Scientist: The target is a bAvd-like domain-containing protein from Burkholderiaceae.

Target sequence: MAAAKHLPVYKVAYDLFGVVTGAVRNMPRDLKQIVGSRLANEAMEIVMLIFRANSAANKVPHLDDLLERLEVINLSLRLAHDMQLIGIKPYAAAIALTDQVGKQVGGWRKHSASSPAAPRSRP

Starting binder: MSEEQKLYNSLMKKFKEAGKNPEKEIEKLQQIFADFFEYFQNGDGDKEAYLAVFKKAYLDMLLA

Here is the predicted structure of the unmutated complex.
């Protein structure tokens, strides 16, 4: 099929998806339904927001939502690690990846916010 | 059959196949993910509906 867009942040999100999926796969079944479900959902929301921002003319709302969701997934990752549901290596990898997403999204947001936009409606 | 139902069924088949090889499962899931986002980028239709279908299929597979 045609190649996906090669945004650097997409590659990081692709890797984050892999780490989170592997971590959730290894959880005990009943904890997957609670802790794993939240992790998987938050990782997926981050990926979806990258696609929304890439497709949108006004990217800033999606990038702001993404930055907020990075705070949420970091908390969820820490909780899962504290509960010994993910090991130190996959936890460290996931945190490093969320940090990389945050840096790239921050730069992307700054660039998008400084771009000329259509004039706002006047009252 | 709706395009959303076709997508869901296709994803569930691919997820089942990926699970047959535990050593390669994560790599295969990553490939299914990449293929979906190519499809999403190039497809017509309600993009939010397609995203919802992928998330539902992924969670159904992962939490089964």
């Amino acid at each position: 099929m045609a190649a996906a867009k090669h945004l650097p942040v997409y590659k990081v999100a692709y890797d984050l998806f892999g780490v989170v999926t592997g971590a959730v796969r290894n959880m005990p079944r009943d904890l997957k339904q609670i802790v794993g479900s939240r992790l998987a959902n938050e990782a997926m929301e981050i990926v979806m927001l990258i696609f929304r921002a890439n497709s949108a003319a006004n990217k800033v709302p999606h990038l702001d939502d993404l930055l907020e969701r990075l705070e949420v997934i970091n908390l969820s990752l820490r909780l899962a690690h504290d509960m010994q549901l993910i090991g130190i290596k996959p936890y460290a990898a996931a945190i490093a990846l969320t940090d990389q997403v945050g840096k790239q999204v921050g730069g992307w947001r700054k660039h998008s916010a400084s771009s000329p936009a259509a004039p706002r409606s006047r009252p | 059959m709706s395009e959303e139902q076709k997508l869901y069924n296709s994803l569930m088949k691919k997820f089942k196949e990926a699970g047959k090889n535990p050593e390669k499962e994560i790599e295969k899931l990553q490939q299914i993910f990449a293929d979906f986002f190519e499809y999403f980028q190039n497809g017509d239709g309600d993009k939010e509906a397609y995203l919802a279908v992928f998330k539902k299929a992924y969670l159904d597979m992962l939490l089964a």

Colleague: All structures and outcomes here come from computational predictions of the interface, not from measurements.

Scientist: The first trial is Q31M, in the binder's second helix, where the glutamine only grazes target Y14. What happens?

Colleague: Predicted affinity stays about the same, so the starting design is kept. Methionine also just brushes Y14, which suggests that this position is peripheral.

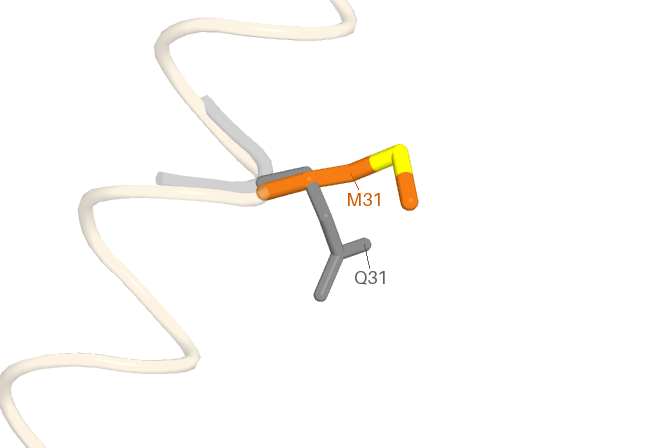
Close-up of Q31M, with the old side chain gray and the new one orange; target residues, blue in close-ups, are too distant to appear here. Throughout, dashed lines are the polar contacts of just the one model drawn; the text counts only contacts that most of the models share.

Scientist: What about L29F+Q30L+E48D? Binder L29 skims target F17 and T21, while Q30 lies against target Y14 and G18 and hydrogen-bonds to the Y14 backbone. Binder E48, in the third helix, rests on target R52 and forms a salt bridge with it.

Colleague: Predicted affinity decreases. F29 meets target T21, L30 hydrogen-bonds only through its own backbone, and D48 keeps the salt bridge without the packing. Losing the glutamine's amide or shortening the acid may be costly, but the replacements cannot be judged separately.

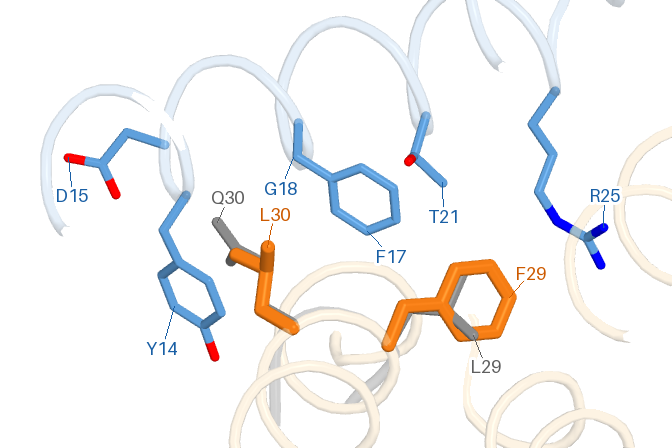
Q30L and L29F, with target Y14, D15, F17, G18, T21 and R25.

Scientist: Binder E25, in the second helix, forms a salt bridge with target R25. How does E25D fare?

Colleague: It gives a predicted loss. D25 has no stable contact with the target. Aspartate carries the same charge but is one carbon shorter, so it probably falls short of the arginine.

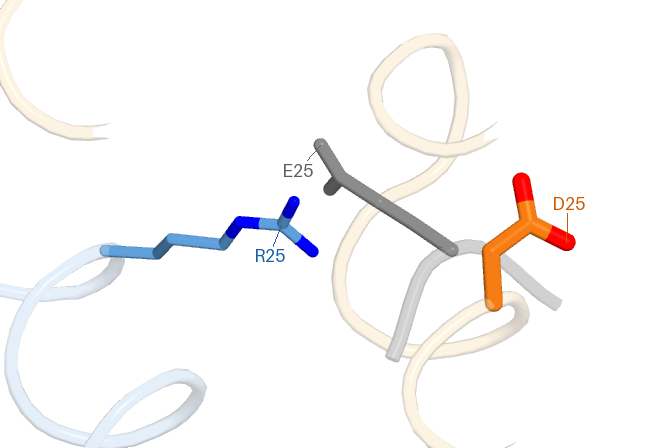
E25D, with target R25.

Scientist: Further along that helix, F37 sits against target V47 and F51. What does F37L do?

Colleague: Predicted affinity increases greatly, and this becomes the best design so far. Leucine touches the same residues, while binder F33 shifts from target Y10 and Y14 toward M44 and M48. The smaller side chain may let the helix settle better onto this hydrophobic surface.

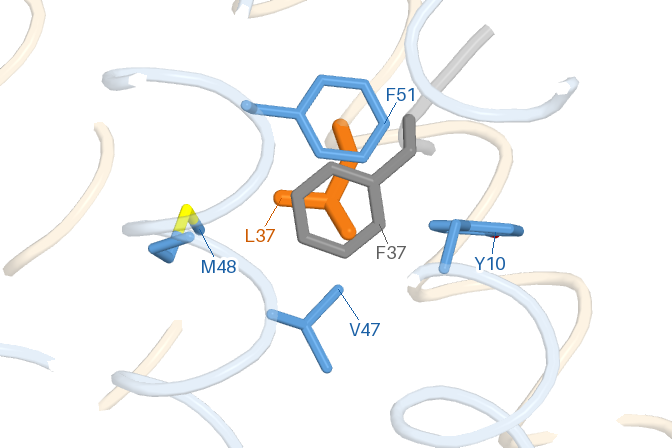
F37L, with target Y10, V47, M48 and F51.

Scientist: With F37L carried forward, what about E38W next door? The glutamate lies along target K5 and pairs with its charge.

Colleague: That design is less likely to bind, by the model. Tryptophan hardly reaches K5, and its neutral ring apparently offers nothing to make up for the salt bridge.

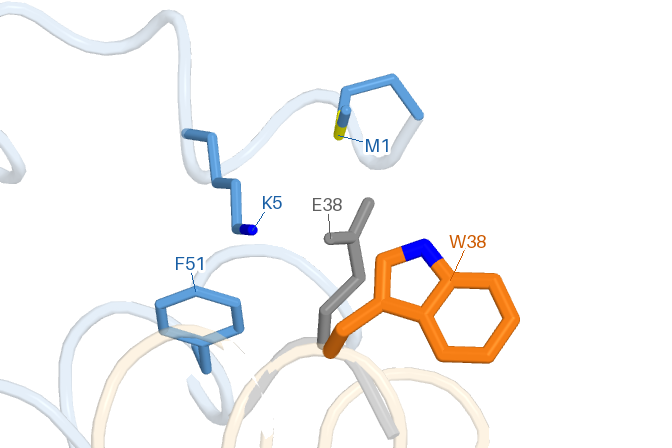
E38W, with target M1, K5 and F51.

Scientist: The next trial is E27K+Q30R+Q31W. Binder E27 and Q31 graze target Y14, while Q30 bonds to its backbone and contacts target Y14, F17 and G18.

Colleague: The result is a predicted loss. K27 finds no lasting partner, and W31 still only grazes Y14. R30 gains a salt bridge to target D15 but gives up F17 and the side-chain bond to the Y14 backbone. That may be a poor exchange, though the other replacements could contribute.

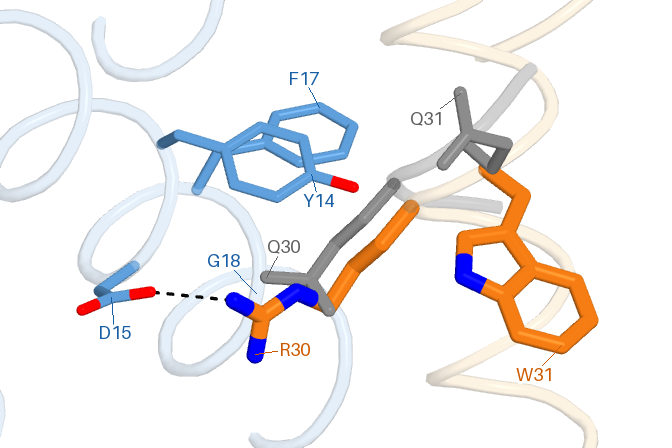
Q30R and Q31W, with target Y14, D15, F17 and G18.

Scientist: And Q30M alone, replacing the same glutamine against target Y14, F17 and G18?

Colleague: Predicted affinity decreases. Methionine covers the same residues, and its backbone hydrogen-bonds to Y14, but its side chain cannot reproduce the amide's bond. Similar size and packing seem insufficient here.

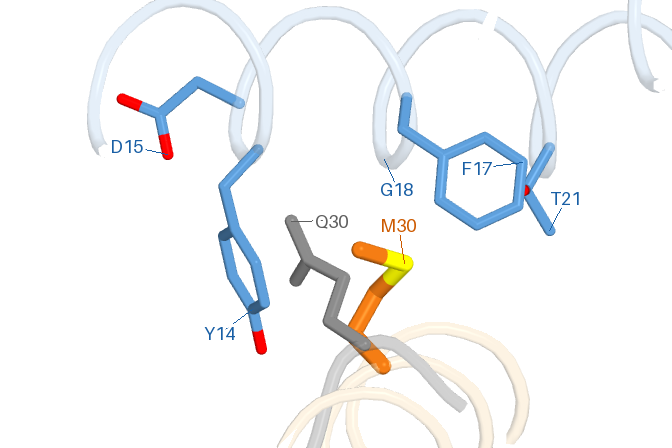
Q30M, with target Y14, D15, F17, G18 and T21.

Scientist: How about E25Y+I26T+K55T? Binder E25 pairs with target R25, and I26 covers target G18, T21 and G22. In the third helix, K55 lies across target M44 and E45, forming a salt bridge with the latter.

Colleague: There is a large predicted loss. Y25 leans on target R25, T26 retains only G18, and T55 retains only M44. Removing both salt bridges along with hydrophobic coverage is a plausible cause, although each replacement's share is unknown.

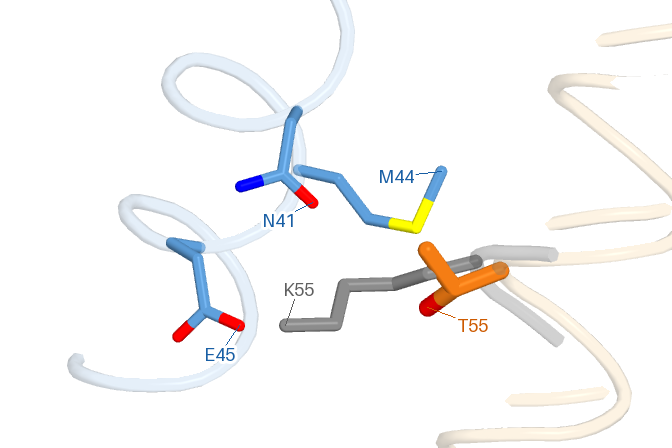
K55T, with target N41, M44 and E45.

Scientist: Binder L51, in the third helix, rests on target M48. Does L51I matter?

Colleague: Predicted affinity is essentially unchanged, and the F37L variant remains the best design so far. Isoleucine also contacts M48, whose flexible side chain probably accommodates either branching pattern.

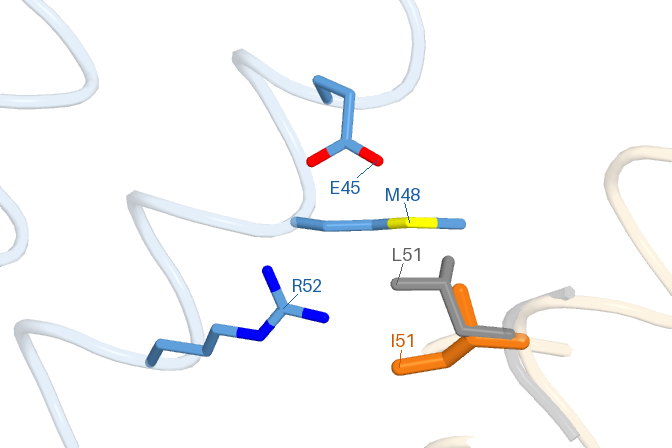
L51I, with target E45, M48 and R52.

Scientist: Two turns along, binder L59 touches target M44. What comes of L59T?

Colleague: By the model, binding becomes less likely. Threonine makes a hydrogen bond to target N41 but leaves M44. The new polar contact seems to be worth less than the hydrophobic one it replaces.

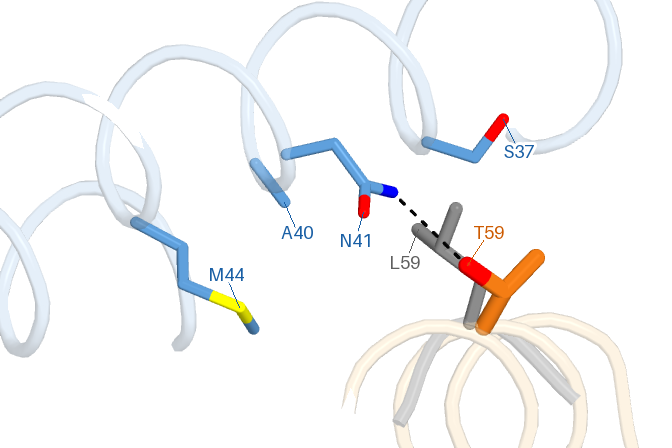
L59T, with target S37, A40, N41 and M44.

Scientist: What does Q30R do by itself, in place of the glutamine that bonds to target Y14 and touches F17 and G18?

Colleague: It brings a predicted loss. Arginine again pairs with target D15, loses F17 and bonds to Y14 through its own backbone. Together with Q30M, this suggests that the glutamine's side-chain hydrogen bond is hard to replace with either packing or charge.

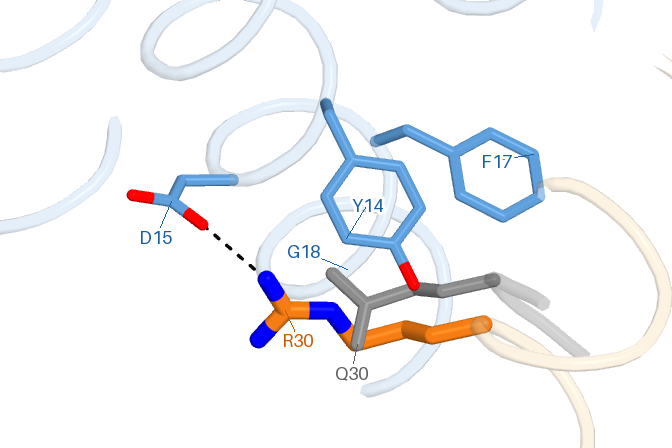
Q30R, with target Y14, D15, F17 and G18.

Scientist: Now take F33I+K55W+L63E. Binder F33 nestles among target F17, M44, V47 and M48. K55 touches target M44 and pairs with E45, and L63 lies against target K32, Q33 and S37.

Colleague: Predicted affinity decreases sharply. The model cannot place this binder reliably, so there are no new contacts to interpret. Shrinking a central hydrophobic residue, removing a salt bridge and putting a charge in place of leucine could each contribute.

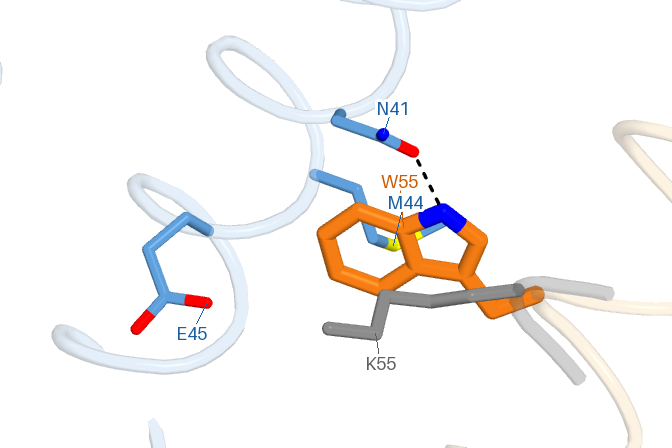
K55W, with target N41, M44 and E45.

Scientist: And L63W alone? That leucine ends the third helix, against target K32, Q33 and S37.

Colleague: The model makes this design far less likely to bind. Tryptophan keeps those neighbors and adds target V24, so the local contacts don't explain the result. Its bulk may simply fit poorly.

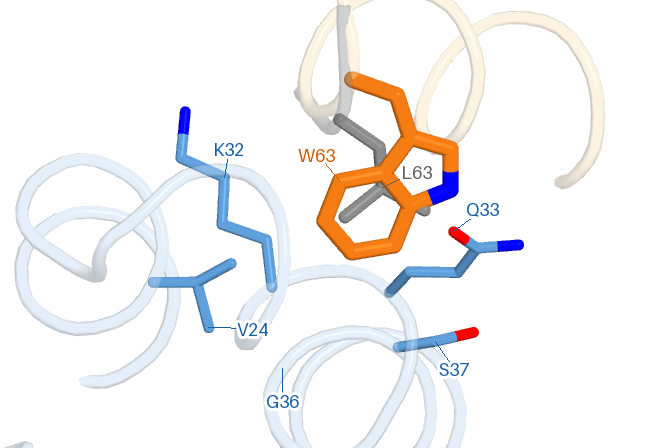
L63W, with target V24, K32, Q33, G36 and S37.

Scientist: Binder A64, in the terminal loop, makes glancing contact with target R29 and K32. What about A64W?

Colleague: Predicted affinity decreases. Tryptophan merely brushes target R25, and among other changes, binder L63 loses target S37. The large ring may disturb its neighbor without finding a useful site of its own.

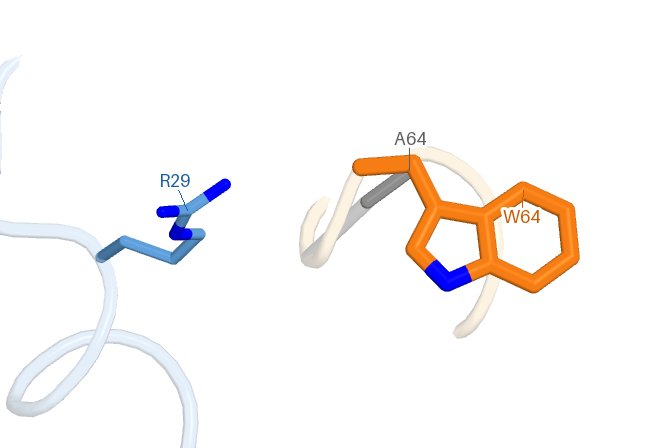
A64W, with target R29.

Scientist: Back in the second helix, what does Q31K do where the glutamine skims target Y14?

Colleague: There is no appreciable predicted change, so it isn't carried forward. Lysine touches Y14 just as lightly. As with methionine, the side chain seems too marginal to matter much.

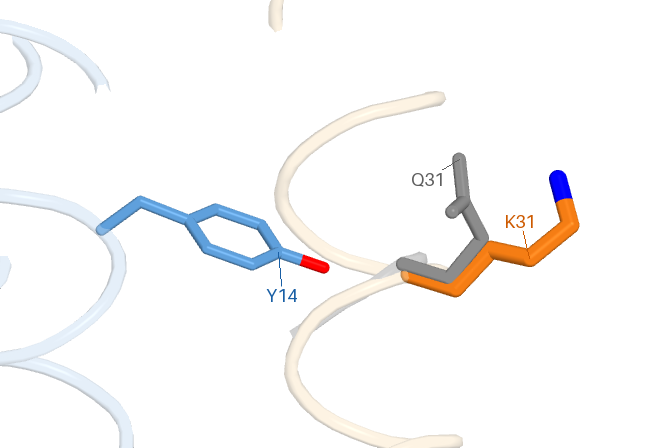
Q31K, with target Y14.

Scientist: Binder E27 also has only a light touch on target Y14. How does E27R fare?

Colleague: It produces a predicted loss. Arginine makes no persistent target contact, and losing so faint a touch hardly explains the outcome. The charge reversal might affect longer-range electrostatics or the binder's own helix.

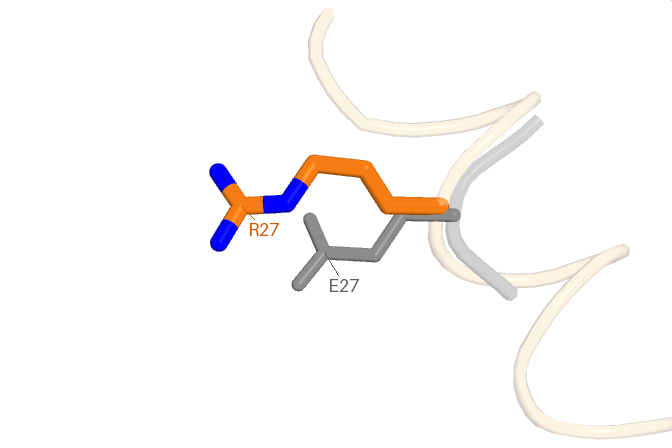
E27R, with no target residue near enough to be drawn.

Scientist: In the third helix, Y58 sits against target F17, T21 and M44 and hydrogen-bonds to T21. What happens with Y58F?

Colleague: Predicted affinity increases, making F37L+Y58F the best design so far. Phenylalanine keeps the packing without the hydrogen bond. In this largely nonpolar site, taking the hydroxyl out of water may cost more than its bond repays.

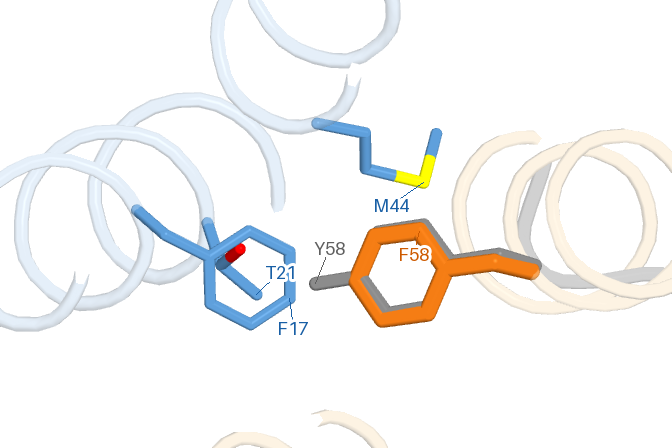
Y58F, with target F17, T21 and M44.

Scientist: On that background, what about G19A+F40V+Q41E? Binder G19, in the first helix, has no regular target contact, while F40 and Q41, in the second, both touch target F51.

Colleague: Together they give a predicted gain and are kept. A19 stays off the interface, and V40 and E41 still touch F51. Elsewhere, binder E48, L51 and F54 gain packing against target R52, F51 and M48, respectively, while binder L62 loses a backbone hydrogen bond to target K32. Alanine may stabilize its helix, and the smaller valine may allow a closer fit, but no single replacement can take the credit.

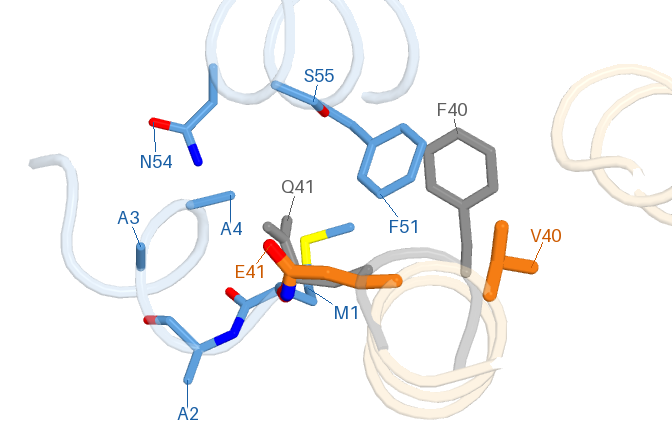
Q41E and F40V, with target residues including A2, A3, A4, F51 and N54.

Scientist: Which design is best overall?

Colleague: It is G19A+F37L+F40V+Q41E+Y58F, which has a confidently modelled interface and a large predicted gain over the start.

Final binder: MSEEQKLYNSLMKKFKEAAKNPEKEIEKLQQIFADFLEYVENGDGDKEAYLAVFKKAFLDMLLA

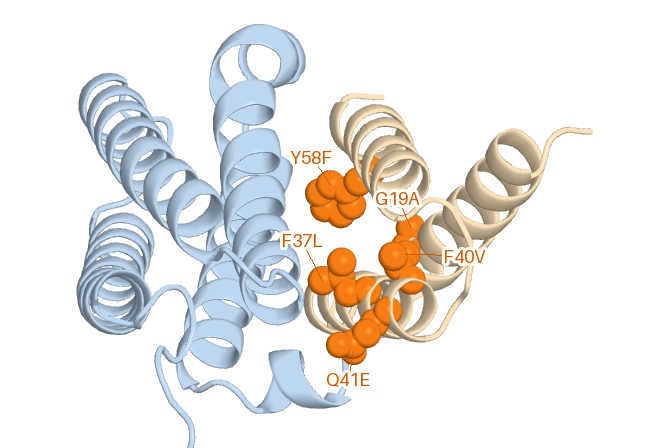
The final complex, with the target pale blue, the binder pale orange and the side chains that differ from the start as orange spheres.

Scientist: So what does this target want from a binder?

Colleague: The predictions favor a hydrophobic face on the binder's second and third helices. Binder F33, L51, F54, F58 and L59 cover the target patch around F17, M44, V47 and M48, with binder I26, L62 and L63 extending the contact. Fit appears to matter more than bulk: leucine is favored over phenylalanine at binder position 37 and over tryptophan at 63. Phenylalanine is favored over tyrosine at 58, while A19, V40 and E41 are supported only as a group.

Around that face, the predictions favor binder Q30 for its bond to the target Y14 backbone, and glutamates at 25 and 38 to reach target R25 and K5. Binder E48 and K55 pair with target R52 and E45, though the evidence for keeping them comes from combined replacements. Binder position 31 tolerates methionine or lysine, and 51 tolerates isoleucine.

By the model, the binder changes to avoid are a shorter acid at 25, arginine at 27, methionine or arginine at 30, threonine at 59, and tryptophan at 38, 63 or 64. A new hydrogen bond or salt bridge has to be weighed against the contacts it displaces.